# Designing a minibinder against actin-related protein 2/3 complex subunit 3

The target is actin-related protein 2/3 complex subunit 3.

Target sequence: MCGMGVLPIKTKYKGPAPRYTGPADQPDIIDEAISFFKANVLFRNYEVKGPADRVLIYLTLYISQAINQMVNQSKGGAQKNLFNLAIQNFAVPGDKNFALAGFVSNPANRAEADQIRQYLTQLRQETGDRLIEAVYAFGENEPSKWWMCFSKRKFLNKNL

Starting binder sequence: SREELEERVYQWMRVMLKRLARVDKDFKESNFKFDPNASVDEDFERHMKFMYKRLGYDEFEMPN

All structures and binding outcomes here are computed, and none has been measured.

## The helices and the target's aromatic residues

With E6M+V40T in the binder, predicted binding goes down. In the starting design, E6 on helix 1 only grazes target F138, while V40 on helix 2 rests against target W146. The mutant cannot be placed reliably on the target. Threonine's hydroxyl may suit the tryptophan face less well than valine's methyl, but neither substitution is tested alone. The start remains the parent sequence, the best design so far and the basis for the next mutant.

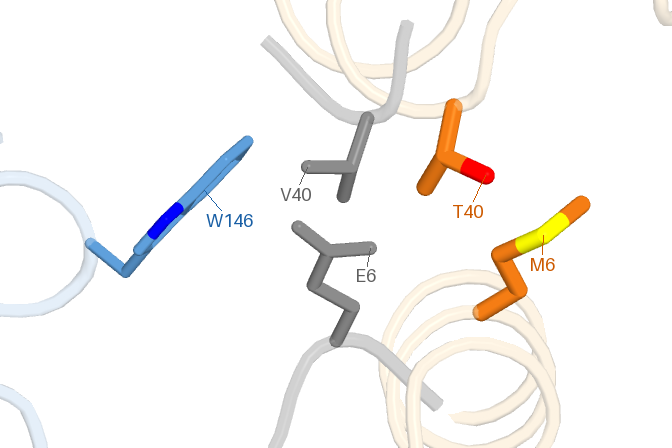
V40T and E6M with target W146, showing old side chains in gray, new ones in orange and target residues in blue. Only one of the repeated predictions is pictured each time, with dashes for its possible hydrogen bonds; only those that persist from model to model count as bonds in the text.

The verdict on R19S+G56M is sharply reduced predicted binding. R19 on helix 1 lies against target F43 and hydrogen bonds to target N40 and the backbone of target N45, whereas loop residue G56 just brushes target R44. Serine is probably too short to replace arginine, and methionine may restrict the loop. Without a dependable model of the complex, both explanations stay open.

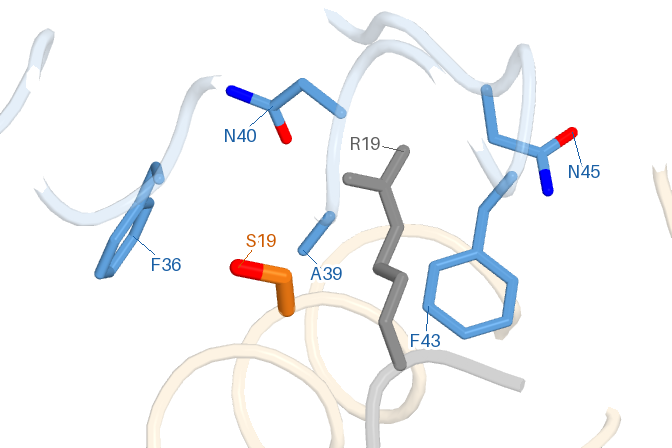
R19S with target F36, A39, N40, F43 and N45.

Modelled engagement of the target by the R2K mutant is essentially unchanged. R2, at the start of helix 1, leans on target F138, while lysine finds no lasting partner. Binder L5 also loses target A137, suggesting that these contacts contribute little.

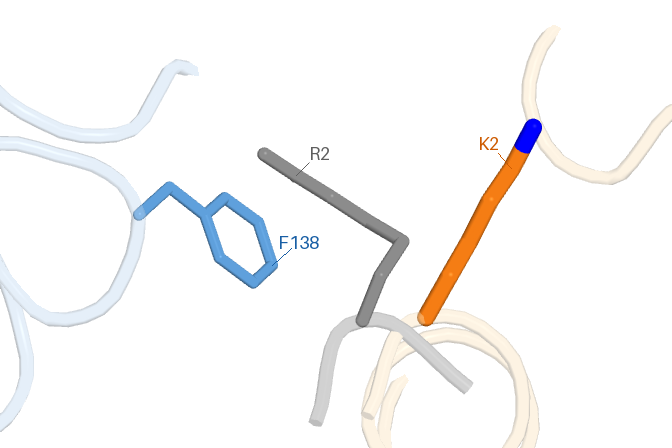
R2K with target F138.

There is reason to expect that F44Y+M48V makes binding neither stronger nor weaker. On helix 2, tyrosine keeps the contacts of F44 with target W146 and C149 and adds a hydrogen bond to the W146 backbone. Position 48 trades target F150 for C149. Gains elsewhere, including a salt bridge from binder E61 to target R153, may be offset by helix 1 losing target F36, A137 and W147. Neither substitution is kept.

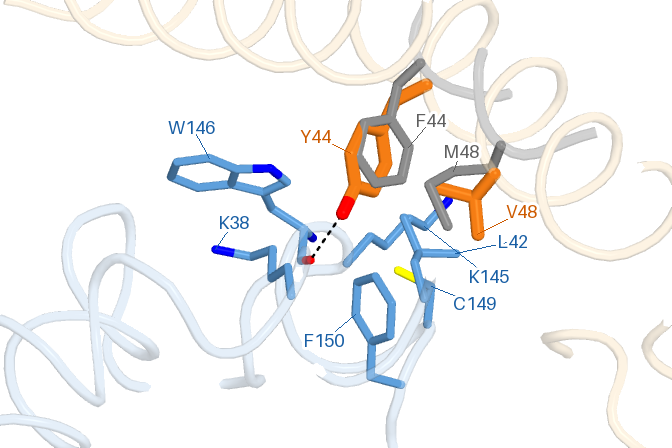
F44Y and M48V with target residues including W146, C149 and F150.

In terms of predicted binding, L5R is neither a gain nor a loss relative to the parent sequence. L5 on helix 1 touches target A137 and F138. Arginine retains F138, perhaps because its hydrocarbon stem can stand in for leucine, while binder W12 loses target W147. The parent keeps L5.

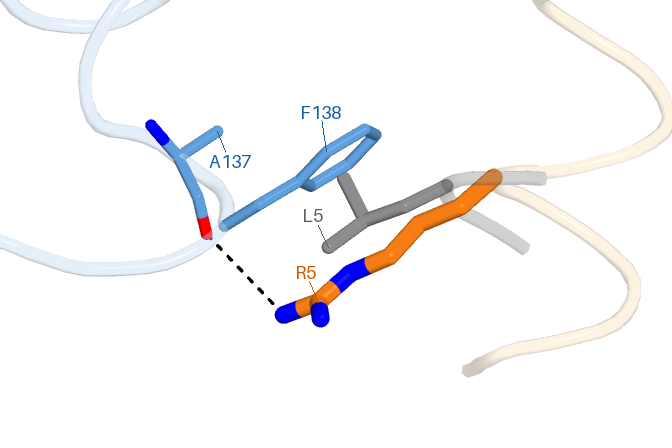
L5R with target A137 and F138.

R2K+Q11E leaves predicted affinity about as it is and is not carried forward. Lysine again gives up target F138. Position 11 on helix 1 has no persistent target contact as either glutamine or glutamate, which may be why the added charge is tolerated.

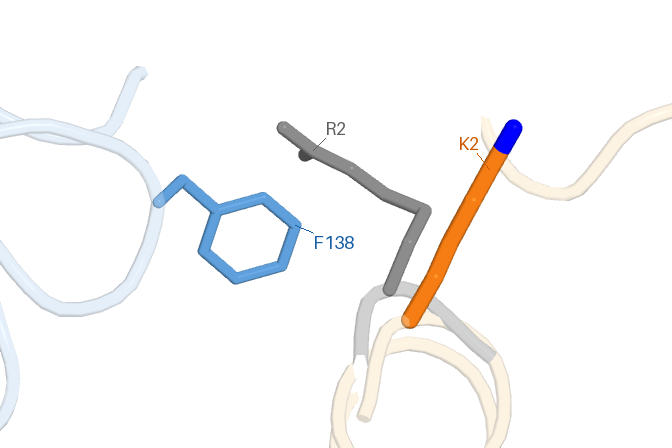
R2K with target F138.

## Around target L42, F43 and R153

With Y57N, predicted binding goes up. In the loop after helix 2, Y57 lies against target L42, R44 and R153 and hydrogen bonds to the L42 backbone. Asparagine instead hydrogen bonds to R44 and R153, so a small polar group may suit these arginines better than a bulky ring. Helix 1 contacts shift too: binder W12 and M16 gain target L42, and M16 gains target F43, while a few others lapse. Y57N joins the parent sequence.

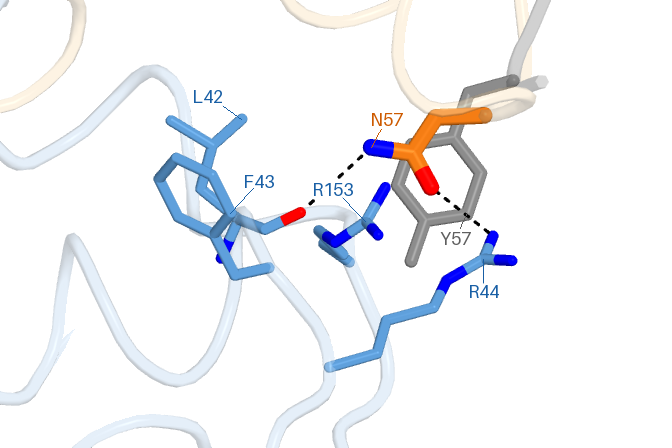
Y57N with target L42, F43, R44 and R153.

The verdict on Y52E is reduced predicted binding. Like the tyrosine, glutamate at this helix 2 position touches target L42. It adds a salt bridge to target R153, but binder N57 loses its hydrogen bond to that arginine. The new pairing may not repay this loss or the cost of placing a charge beside leucine.

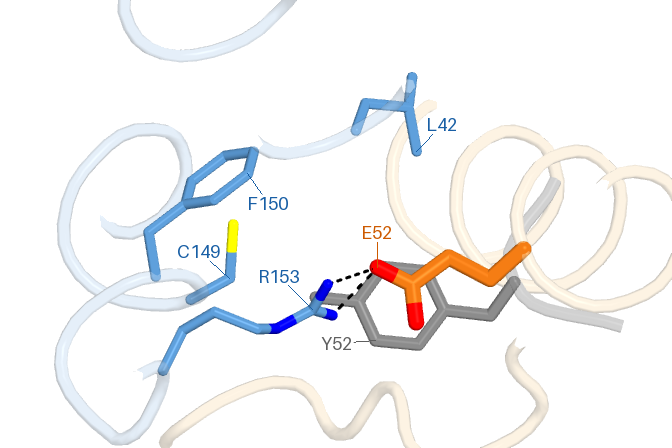
Y52E with target L42, C149, F150 and R153.

Computed engagement by the V23I mutant stays about the same. V23 on helix 1 hardly reaches target F43 in this parent, and the larger isoleucine settles against it. The closer contact brings no evident benefit, and valine stays.

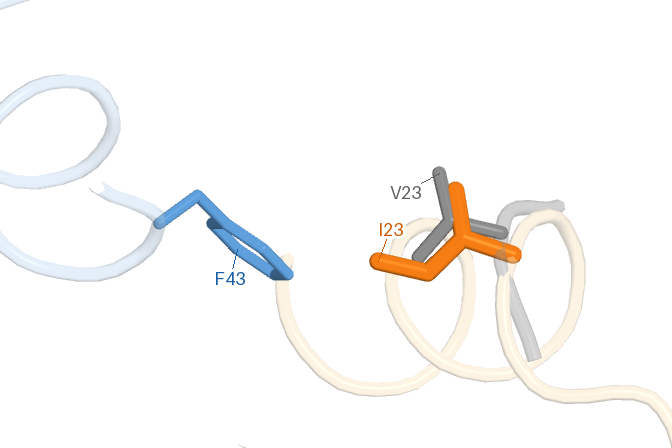
V23I with target F43.

F60I is expected to make binding weaker. F60, in the binder's tail, rests on target C149, whereas isoleucine meets target F150. Other contacts rearrange: binder M62 moves from target K145 to C149, binder W12 loses target L42, and binder L20 loses target F43. The flat ring may help seat the whole binder in a way that a branched side chain does not.

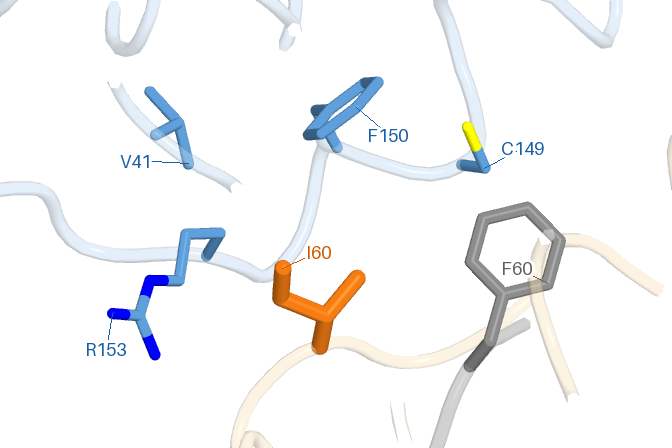
F60I with target V41, C149, F150 and R153, with the old binder laid onto the new pose.

In terms of predicted binding, L20Y+M48I is a large step backward from the parent sequence. Position 20 on helix 1 touches target F43 as either residue, but isoleucine at 48 nearly loses methionine's contact with target F150. Binder Y52 picks up F150, and binder E61 forms a salt bridge with target K152. Poorer packing is plausible, although the contacts do not explain so large a drop.

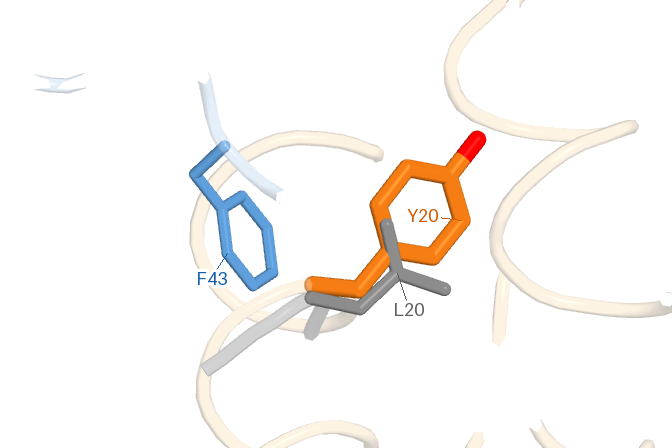
L20Y with target F43.

## The helix faces against target W146 and F43

R2K+F44P greatly weakens predicted affinity. In the parent, R2 meets target F138 and F44 covers target W146 and C149, but the mutant has no trustworthy placement. Since R2K alone is neutral in the starting design, proline is the likelier cause. It removes the aromatic ring and lacks the backbone NH that helix 2 would normally use for hydrogen bonding.

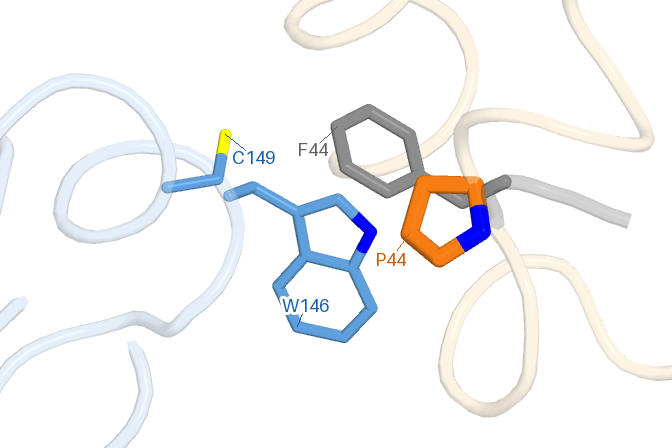
F44P with target W146 and C149, with the mutant laid onto the earlier design's pose.

The verdict on R19D+E61D is greatly reduced predicted binding. Aspartate at 19 still touches target F43, but it is much shorter than arginine and opposite in charge. In the tail, D61 loses the faint contact of E61 with target K152. Together with the R19S mutant, this hints that short side chains suit position 19 poorly, though neither mutant isolates the effect.

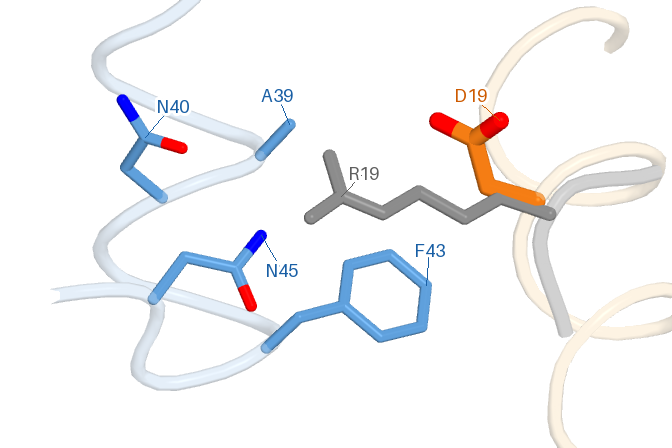
R19D with target A39, N40, F43 and N45.

Modelled engagement by the M16L+R19W mutant wanes. M16 on helix 1 contacts target A39, L42 and F43, and leucine exchanges F43 for target K38. Tryptophan at 19 keeps F43 and adds target F36 and A39, yet binder W12 and M51 both lose target L42. The new packing may come at the expense of the fit around L42, and either substitution could be responsible.

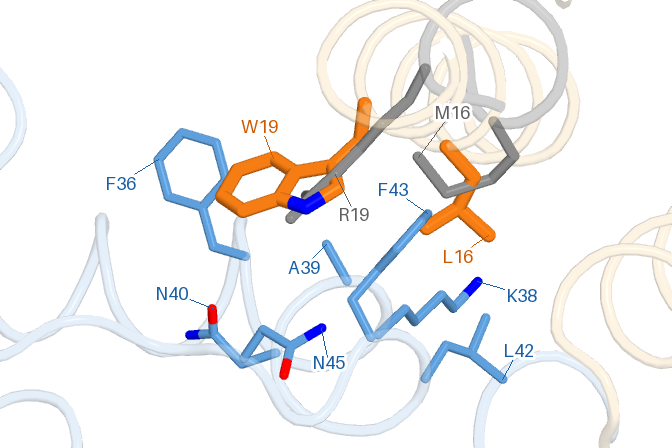
M16L and R19W with target residues including F36, K38, A39, L42 and F43.

## Helix 1 and the surface near target K38 and F138

There is reason to expect that R2F makes binding neither stronger nor weaker. Phenylalanine does not keep arginine's contact with target F138, and binder L5 loses target A137. As with lysine, the contact appears dispensable, and the parent retains R2.

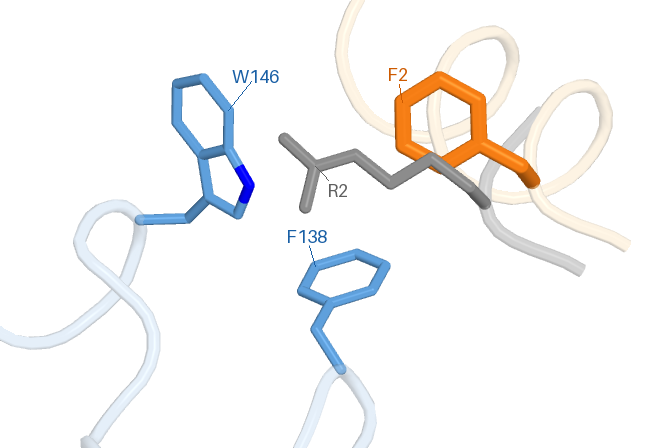
R2F with target F138 and W146.

In terms of predicted binding, V9E+D58G is an improvement over the parent sequence. On helix 1, glutamate keeps valine's contact with target W146 and adds a salt bridge to target K38. Binder E6 and D41 also engage W146, the latter by a hydrogen bond, and binder R2 pairs with target E142, while binder L20 loses target F43. Loop position 58 has no lasting target contact before or after. The E9 salt bridge is an appealing explanation, but glycine could also help by freeing the loop. Both substitutions enter the parent sequence.

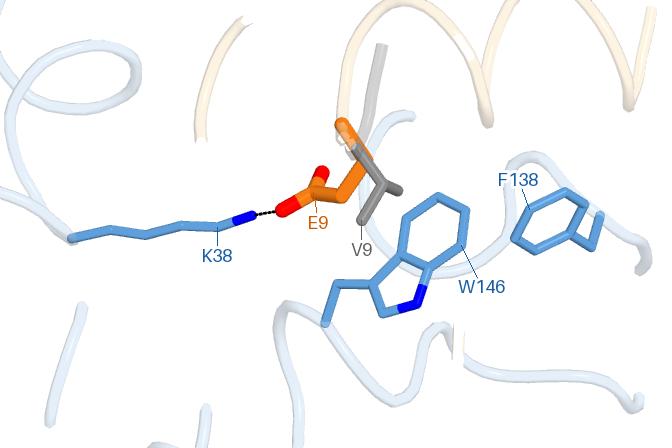
V9E with target K38, F138 and W146.

E3A+V23I severely weakens predicted affinity. On helix 1 of the parent, E3 has no regular target partner and V23 only skims target F43. The mutant yields no reliable complex. V23I alone is neutral in an earlier parent, which points toward E3A or the combination, but the contacts offer no explanation.

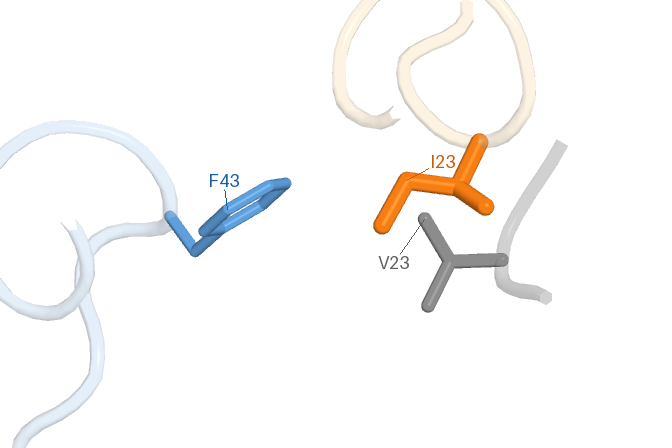
V23I with target F43.

With R8Q+N31D, predicted binding stays put. Neither position 8 on helix 1 nor position 31 in the loop between the helices holds a target contact, before or after. Binder G56 loses its backbone hydrogen bond to target R44 at no apparent cost. The parent sequence is retained.

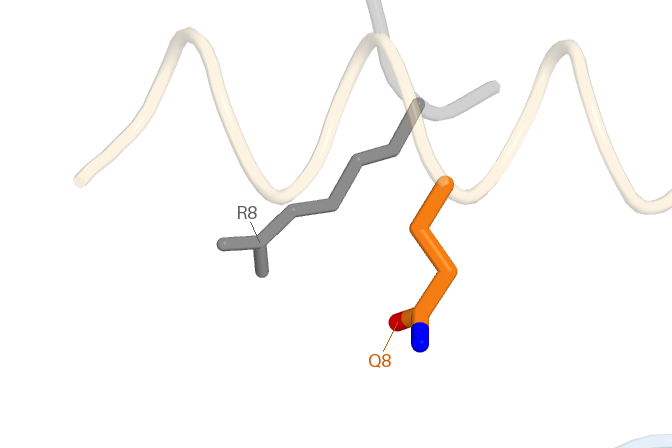
R8Q, with no target residue close enough to be drawn.

## The whole interface

The best design carries V9E+Y57N+D58G. It is predicted to bind far better than the start, and its interface is modelled with confidence.

Final binder sequence: SREELEEREYQWMRVMLKRLARVDKDFKESNFKFDPNASVDEDFERHMKFMYKRLGNGEFEMPN

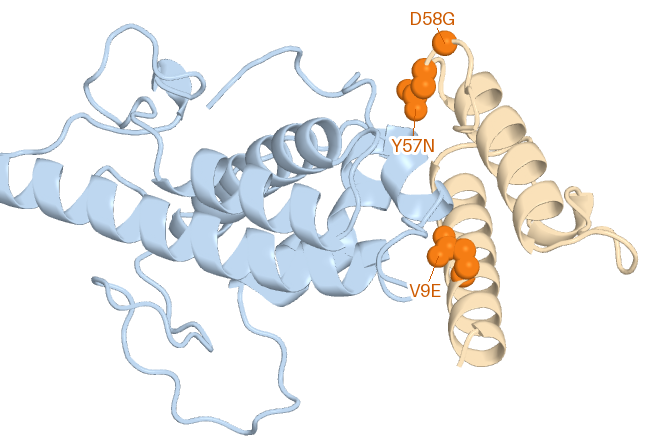
The final complex, with the target in pale blue, the binder in pale orange and side chains that differ from the start as orange spheres.

The predictions favor large, mostly nonpolar side chains over the target's hydrophobic patches. Binder W12, M16, M48, M51, Y52 and L55 surround target L42 and F43, with R19 also reaching F43. Binder V40, F44, M48 and F60 cover target W146, C149 and F150, and the tail's M62 and P63 lie against target K145. Position 60 prefers phenylalanine to isoleucine, while position 44 also accepts tyrosine, at least alongside M48V.

Around these patches, the predictions favor polar groups matched to the target's basic residues. Asparagine at binder position 57, the only substitution shown to help by itself, hydrogen bonds in the final model to target R44 and the L42 backbone. Glutamate at 9 pairs with target K38 and is favored together with glycine at 58. Binder positions 2, 5, 8, 11 and 31 appear more forgiving.

The predictions argue against glutamate at binder position 52 and, on the less direct evidence of paired substitutions, against proline at 44 and short side chains at 19. Nor do they reliably reward an added salt bridge or a larger ring, so any new contact should be weighed against the packing and hydrogen bonds it displaces.